Reading the interface of a minibinder against a DUF3969 family protein

The target is a DUF3969 family protein from Chitinivorax sp. B.

Target sequence: MKNEKLYRLERVLLLLSLGLCNGIKAGAIDIEEACAYLYSPLMLRNLKEAGASEELYRLIEMGLELEDTETLIPQNIGRDLEEMIAMAIKILTESSDSAPIRDKWFNPIFDNLLSN

Starting minibinder sequence: LRAYSPEQLATPEGRGRARRDILALRERILRRIDDREAALAEADGPKTHAGRAHAVERARRHLAAVEEKLRELDRMN

Here is the predicted structure of the unmutated complex.
Amino acid sequence: MKNEKLYRLERVLLLLSLGLCNGIKAGAIDIEEACAYLYSPLMLRNLKEAGASEELYRLIEMGLELEDTETLIPQNIGRDLEEMIAMAIKILTESSDSAPIRDKWFNPIFDNLLSN
Amino acid sequence: LRAYSPEQLATPEGRGRARRDILALRERILRRIDDREAALAEADGPKTHAGRAHAVERARRHLAAVEEKLRELDRMN
């Protein structure tokens, strides 16, 4: 079931996940901050209700579990991040090229900000 | 680990707190395994099956790590 808005959102979240994973590797952000931006139970509920792909749902789930890895087997953080990066790249690569998109993902945000 | 500094683990009170936290995490991981195994049983294609099997494997890795942590704490007592 491919809604154009959902497809666009899924690609934005995949790109955000790549940025967050690389940010953690570089020490630019920590895992707690990445969870605040993306890897949260609320995001999982929203993705499920919206009918997002199972692959994206699992990627966000892996991000939510990074805190467990850091606590239990911190030497595996690098491995977990590389798995998430590879998964996001695979999903982005296997998606077909989309038609030109005229409504940008950020439009509702700026519509709200500029209306008052 | 951020909650468990060497100084915290040097005292019986700190080890007790860490043990309670890790036992609570163990309970969460066990429920996670149960949920993911149920989802694996309902997988309806090879791609879905592979993804759900990986999720079970990850949760079982965490369980093994939790069990090792508990053994480490028991050895300190």

All structures and binding effects here are computed predictions, not measurements.

The first candidate changes A to M at position 55, in the binder's third helix, where alanine only grazes target R58. The verdict is improved predicted binding, so this becomes the parent sequence. M55 lies against target R58, E61 and M62, suggesting that a long, flexible, nonpolar side chain covers a patch that alanine leaves open.

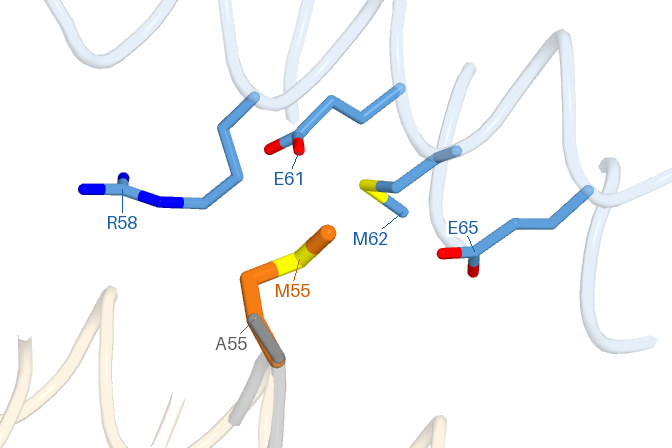
A to M at position 55, with the old side chain in gray, the new one in orange, and target R58, E61, M62 and E65 in blue. The close-ups each come from a single predicted structure, whose polar contacts are dashed; the text follows the consensus of the predictions, so the two can differ.

M to F at position 55 puts an aromatic ring in place of that methionine. The binder is predicted to be on par with the parent, which keeps M55. Phenylalanine still meets target R58 and M62 but trades E61 for M87. Elsewhere, binder H54 gains a hydrogen bond to target E83, and binder K47 loses its salt bridge to target E55. Either large hydrophobic residue seems to serve.

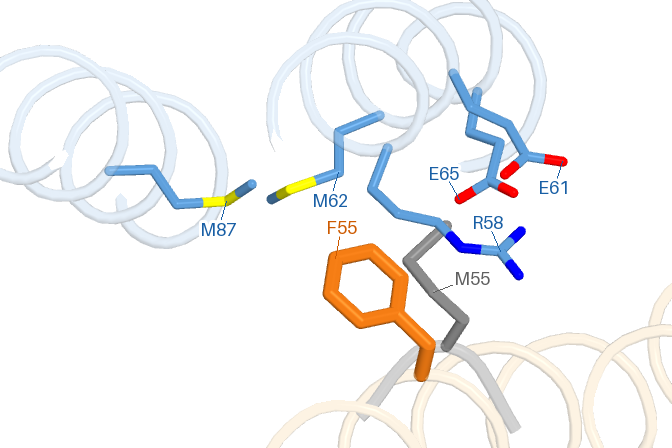
M to F at position 55, with target R58, E61, M62, E65 and M87.

Further along helix 3, A to Y at position 65 enlarges a residue resting on target I73. The modelled interaction loses strength, and alanine stays. Tyrosine keeps that contact and hydrogen bonds to target N76 and R79, but the links from binder H62 to target T69 and binder K47 to target E94 disappear. The ring may shift how the helix sits, costing more than its new bonds return.

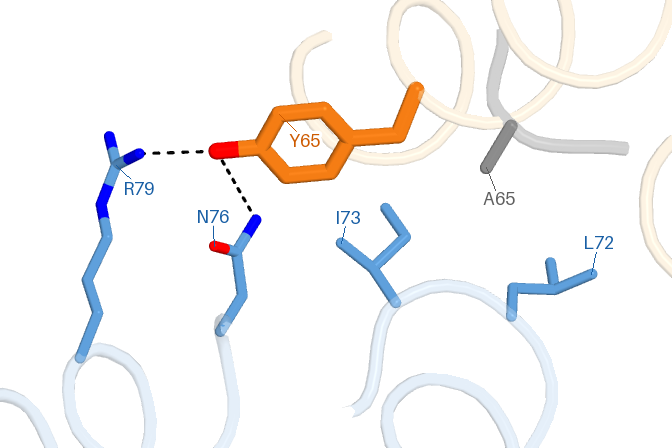
A to Y at position 65, with target L72, I73, N76 and R79.

K to N at position 69 replaces a helix 3 lysine that leans on target L72. The prediction is greatly improved binding, and N69 joins the parent sequence. Asparagine hydrogen bonds to the backbone of target L72 and to target Q75. Its short, neutral amide probably fits these polar groups better than a long, mobile lysine does.

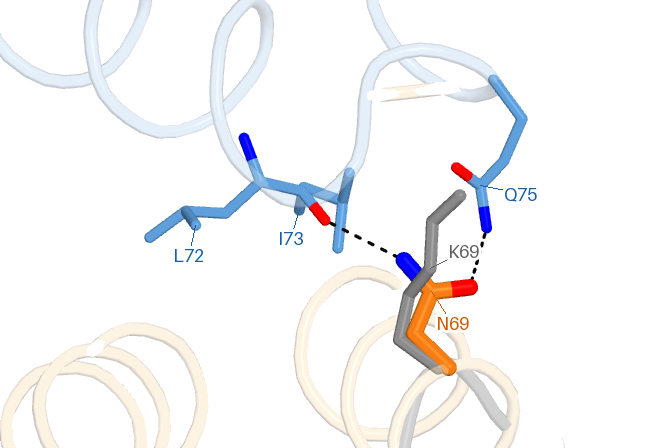
K to N at position 69, with the old binder laid onto the new pose beside target L72, I73 and Q75.

In helix 2, R to Y at position 28 removes an arginine that forms a salt bridge with target D68. This binder is expected to be far looser than the parent and is dropped. Tyrosine finds no stable partner, and binder R32 also loses its bridge to D68. That acidic residue apparently anchors helix 2, and a neutral ring cannot supply the charge it needs.

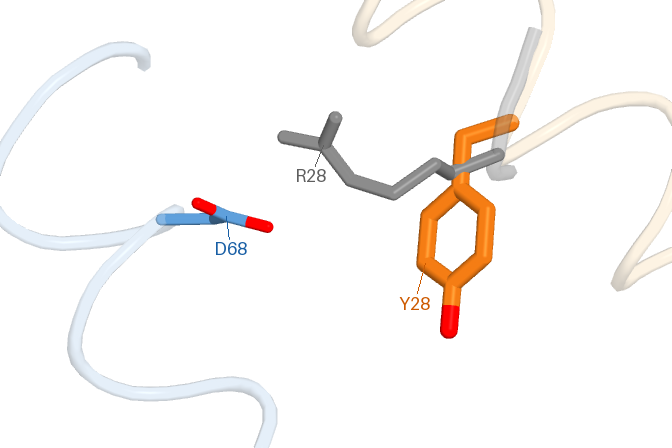
R to Y at position 28, with target D68.

N to S at position 69 shortens the residue bonded to target Q75 and the L72 backbone. The predicted interaction weakens, so N69 remains. Serine only brushes target L72, I73 and Q75, and a new salt bridge from binder R61 to target D80 does not compensate. Polarity alone seems insufficient without the reach of the amide.

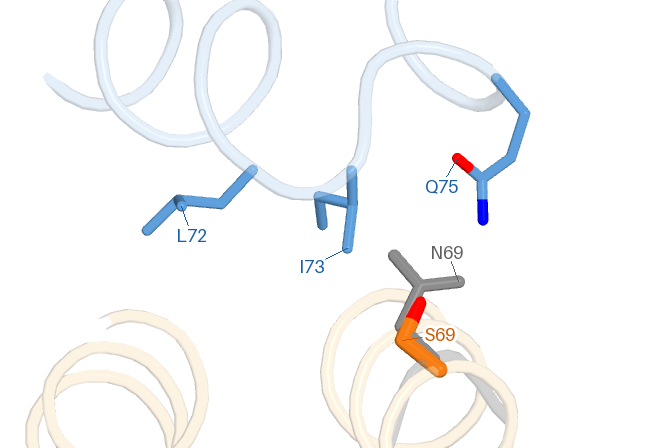
N to S at position 69, with target L72, I73 and Q75.

R to A at position 52 trims a helix 3 arginine paired with target E54. The computed verdict is reduced binding, and the parent keeps R52. Alanine makes only faint contact with target R58. Although binder R58 and R61 pick up polar contacts elsewhere, the missing salt bridge likely matters more.

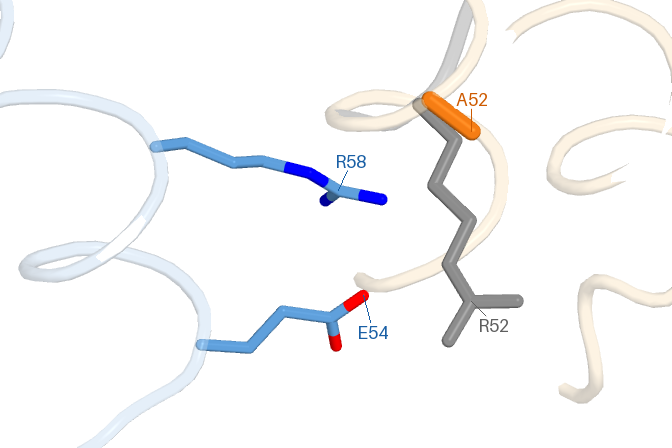
R to A at position 52, with target E54 and R58.

The next candidate carries R to K at position 58. The binder's own R58, in helix 3, lies against target M62 and D80 and forms salt bridges with E65, D80 and E83. Predicted binding is level with the parent, so arginine stays. Lysine gives up target E65 but retains the M62 contact and the bridges to D80 and E83. A positive charge on a long side chain appears to be enough.

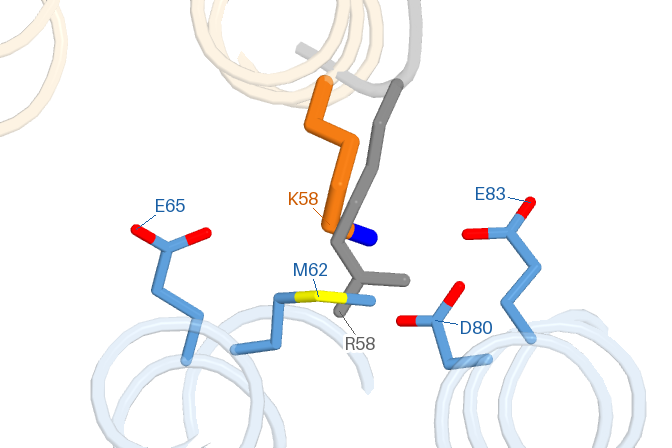
R to K at position 58, with target M62, E65, D80 and E83.

R to E at position 58 reverses the charge facing that same acidic cluster. The modelled interaction loses a great deal of strength, and the mutation is discarded. Glutamate sits near target D80 and E83 with none of the former salt bridges, and binder R61 loses its own bridge to E83. Turning attraction into repulsion is the likely cause.

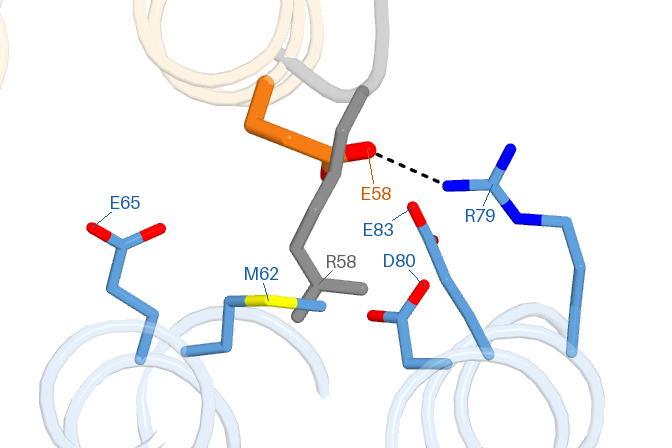
R to E at position 58, with target M62, E65, R79, D80 and E83.

A to M at position 65 puts a flexible chain where alanine meets target I73. The verdict is reduced predicted binding, leaving A65 in place. Methionine touches target I73, Q75 and N76, and binder H62 gains a hydrogen bond to N76, so the contacts alone do not explain the result. Together with tyrosine, it suggests that a small residue here lets the helix seat better.

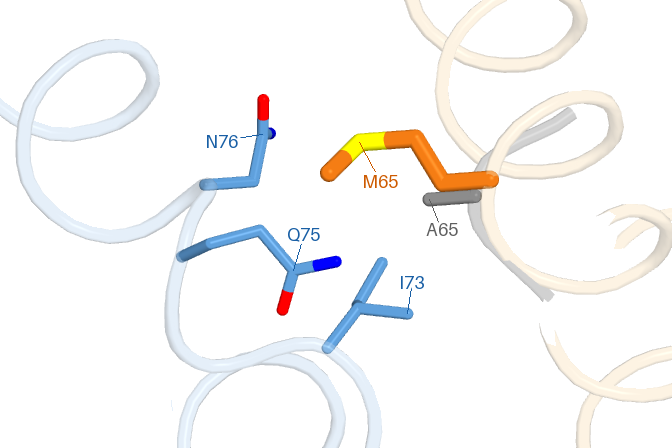
A to M at position 65, with target I73, Q75 and N76.

R to I at position 61 replaces a helix 3 arginine that bridges to target E83 while pressing against the positively charged target R79. The binder is predicted to be tighter, and I61 enters the parent sequence. Isoleucine merely skims target N76 and R79, and binder R58 loses its bridge to target D80. With so little new contact, the gain plausibly comes from relieving repulsion between the two arginines.

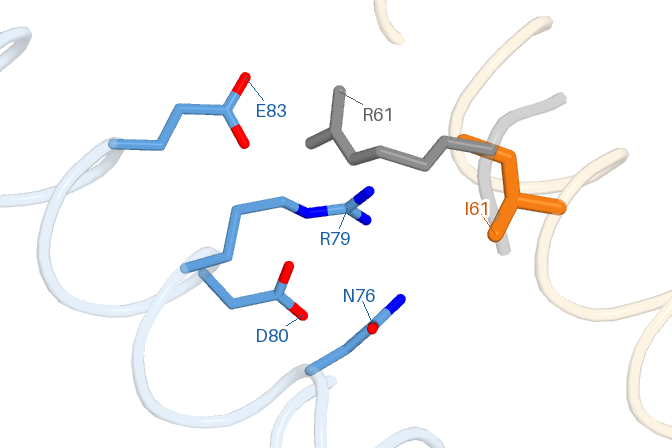
R to I at position 61, with target N76, R79, D80 and E83.

In the binder's N-terminal loop, R to M at position 2 changes a residue that rests on target P74 and hydrogen bonds to Q75. The interaction keeps its computed strength, and the parent is unchanged. Methionine preserves the proline contact without the hydrogen bond, which suggests that this bond contributes little.

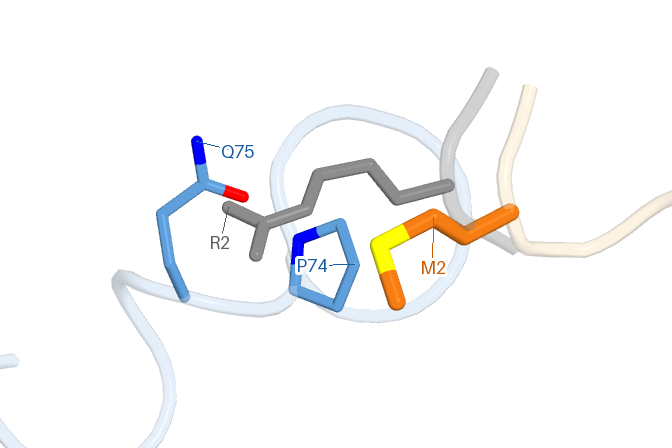
R to M at position 2, with target P74 and Q75.

M to V at position 55 puts a short, branched residue where methionine spans target R58, E61 and M62. The prediction is reduced binding, so M55 is retained. Valine reaches only target R58. Binder K47 also loses target E55, but that happens with phenylalanine too, at no apparent cost. Reach is the likelier explanation, since methionine and phenylalanine both touch target M62 while alanine and valine fall short.

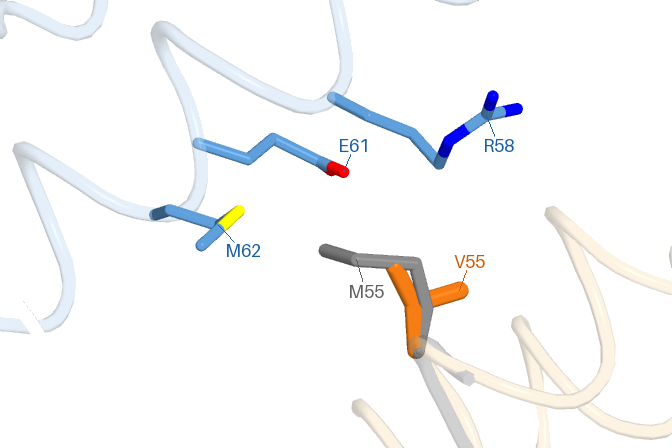
M to V at position 55, with target R58, E61 and M62.

R to P at position 52 revisits the arginine paired with target E54. This binder is expected to be looser than the parent and is set aside. Like alanine, proline loses the salt bridge and hardly reaches target R58, and here the bridge from binder K47 to target E55 goes too. Proline may strain the helix, but the lost charge could account for both results.

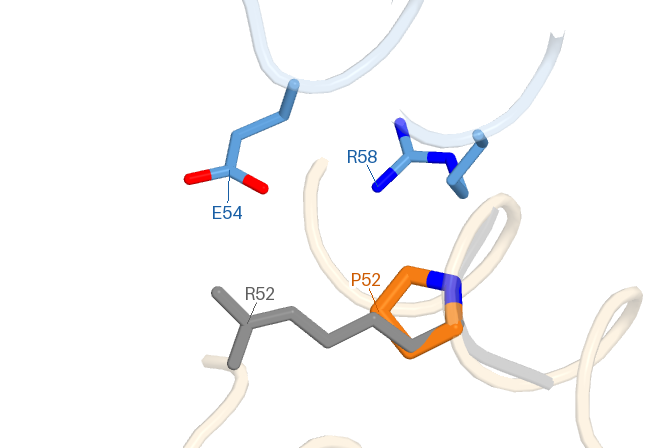
R to P at position 52, with target E54 and R58.

Next door in helix 3, G to Y at position 51 adds a ring where glycine has only glancing contact with target R58. The predicted interaction weakens sharply, and glycine stays. Tyrosine settles against target R58 and M87, and binder H54 gains contact with target E83. These added contacts do not explain the drop, though the helix may need a very small residue here to approach closely.

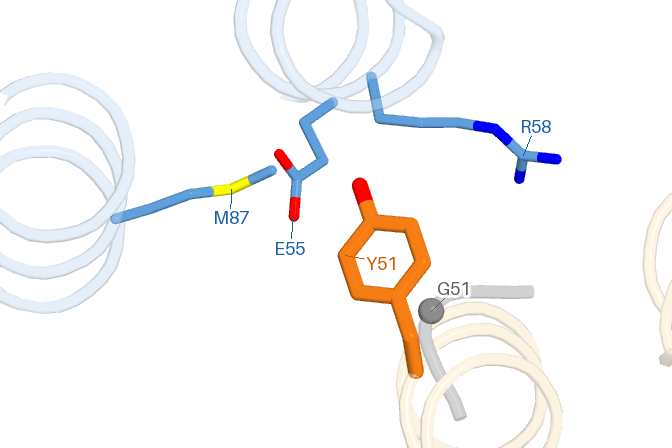
G to Y at position 51, with target E55, R58 and M87.

L to R at position 25 introduces a charge in helix 2, where leucine sits against target D68 and L72. The verdict is essentially unchanged predicted binding, and the parent keeps L25. Arginine forms salt bridges with target E67 and D68 and lies along T71 and L72, while binder H62 loses contact with L72. The cost of stripping water from the charged groups may offset the new bridges.

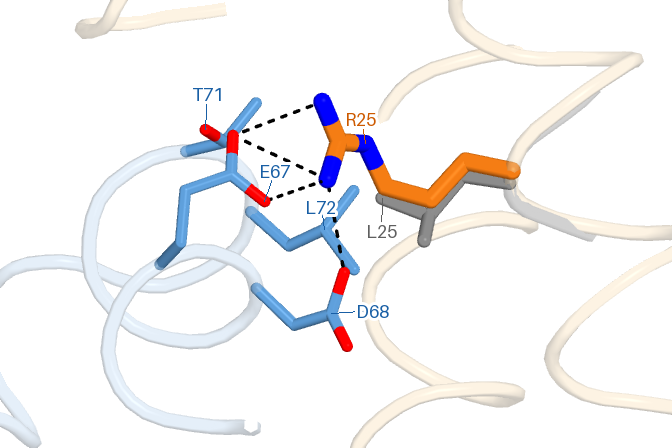
L to R at position 25, with target E67, D68, T71 and L72.

R to K at position 2 conserves the charge of the loop residue touching target P74 and Q75. The modelled binding is about as tight as the parent's, so R2 remains. Lysine, like methionine, keeps the P74 contact and drops the Q75 hydrogen bond. A long side chain beside the proline seems adequate, charged or not.

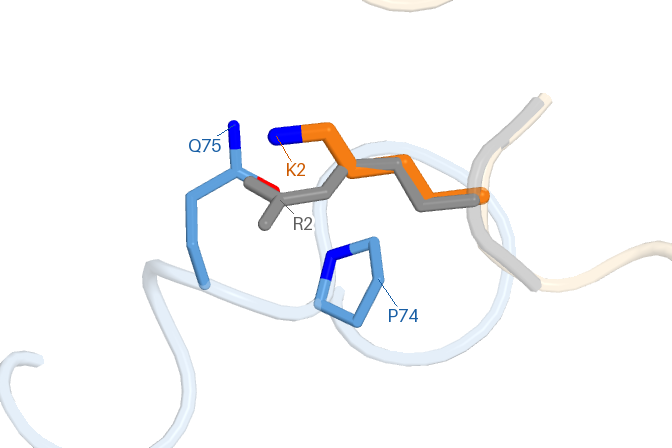
R to K at position 2, with target P74 and Q75.

V to K at position 66 swaps a helix 3 valine nestled against target L72. The predicted interaction is far weaker, and valine is kept. No reliable bound arrangement emerges for this candidate, so its contacts cannot be described. A reasonable inference is that a long, charged side chain disrupts a close hydrophobic fit.

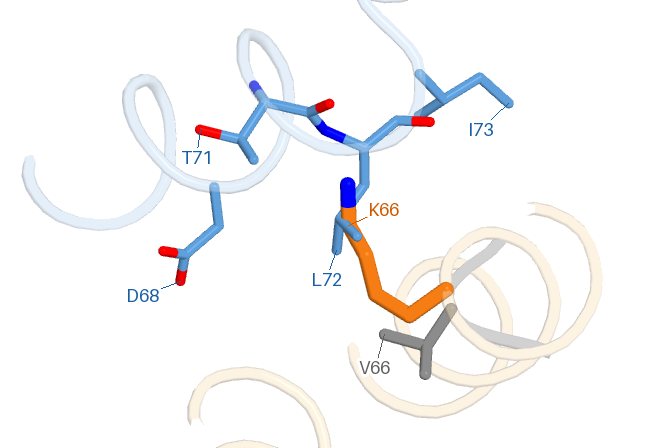
V to K at position 66, with the variant laid onto the earlier design's pose beside target D68, T71, L72 and I73.

A to R at position 24 alters a helix 2 residue with no lasting target contact. The computed verdict is about the same binding, and A24 stays. Arginine finds no regular partner either, presumably because this position lies outside the interface.

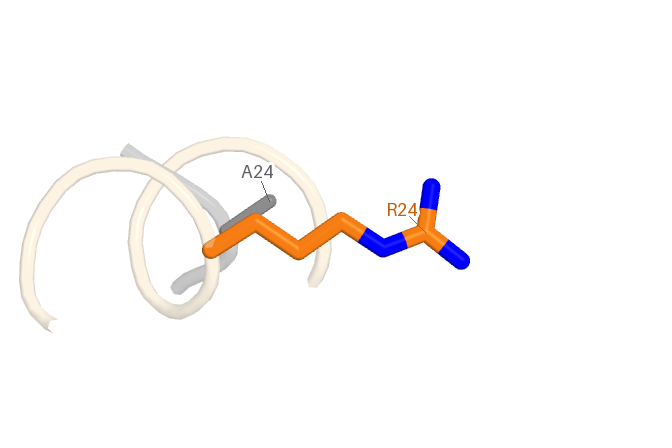
A to R at position 24, with no target residue close enough to be drawn.

The best design in the series combines A to M at position 55, R to I at position 61 and K to N at position 69. It is predicted to bind far better than the starting sequence, and its interface is modelled with confidence.

Final sequence: LRAYSPEQLATPEGRGRARRDILALRERILRRIDDREAALAEADGPKTHAGRAHMVERARIHLAAVEENLRELDRMN

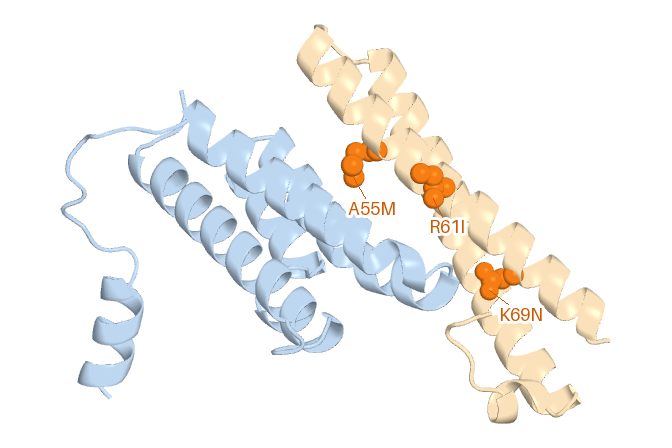
The whole final complex, with the target in pale blue, the binder in pale orange and the side chains that differ from the start as orange spheres.

For this target, the predictions favor positive binder residues facing its acidic side chains: R28 at target D68, R52 at target E54, and arginine or lysine at position 58 in the cluster around target E83. They also favor a hydrophobic residue at position 55 long enough to reach target M62, valine at position 66 against target L72, and asparagine at position 69 to hydrogen bond with the L72 backbone. Near target R79, neutral isoleucine at position 61 is preferred over arginine. Binder positions 2, 24 and 25 tolerate the mutations tried.

The predictions argue against bulk at binder positions 51 and 65, short side chains at 55 and 69, removing the charge at 28 or 52, and placing an acid at 58 or a lysine at 66. They favor side chains whose size and charge match the local surface, even over alternatives that make more contacts.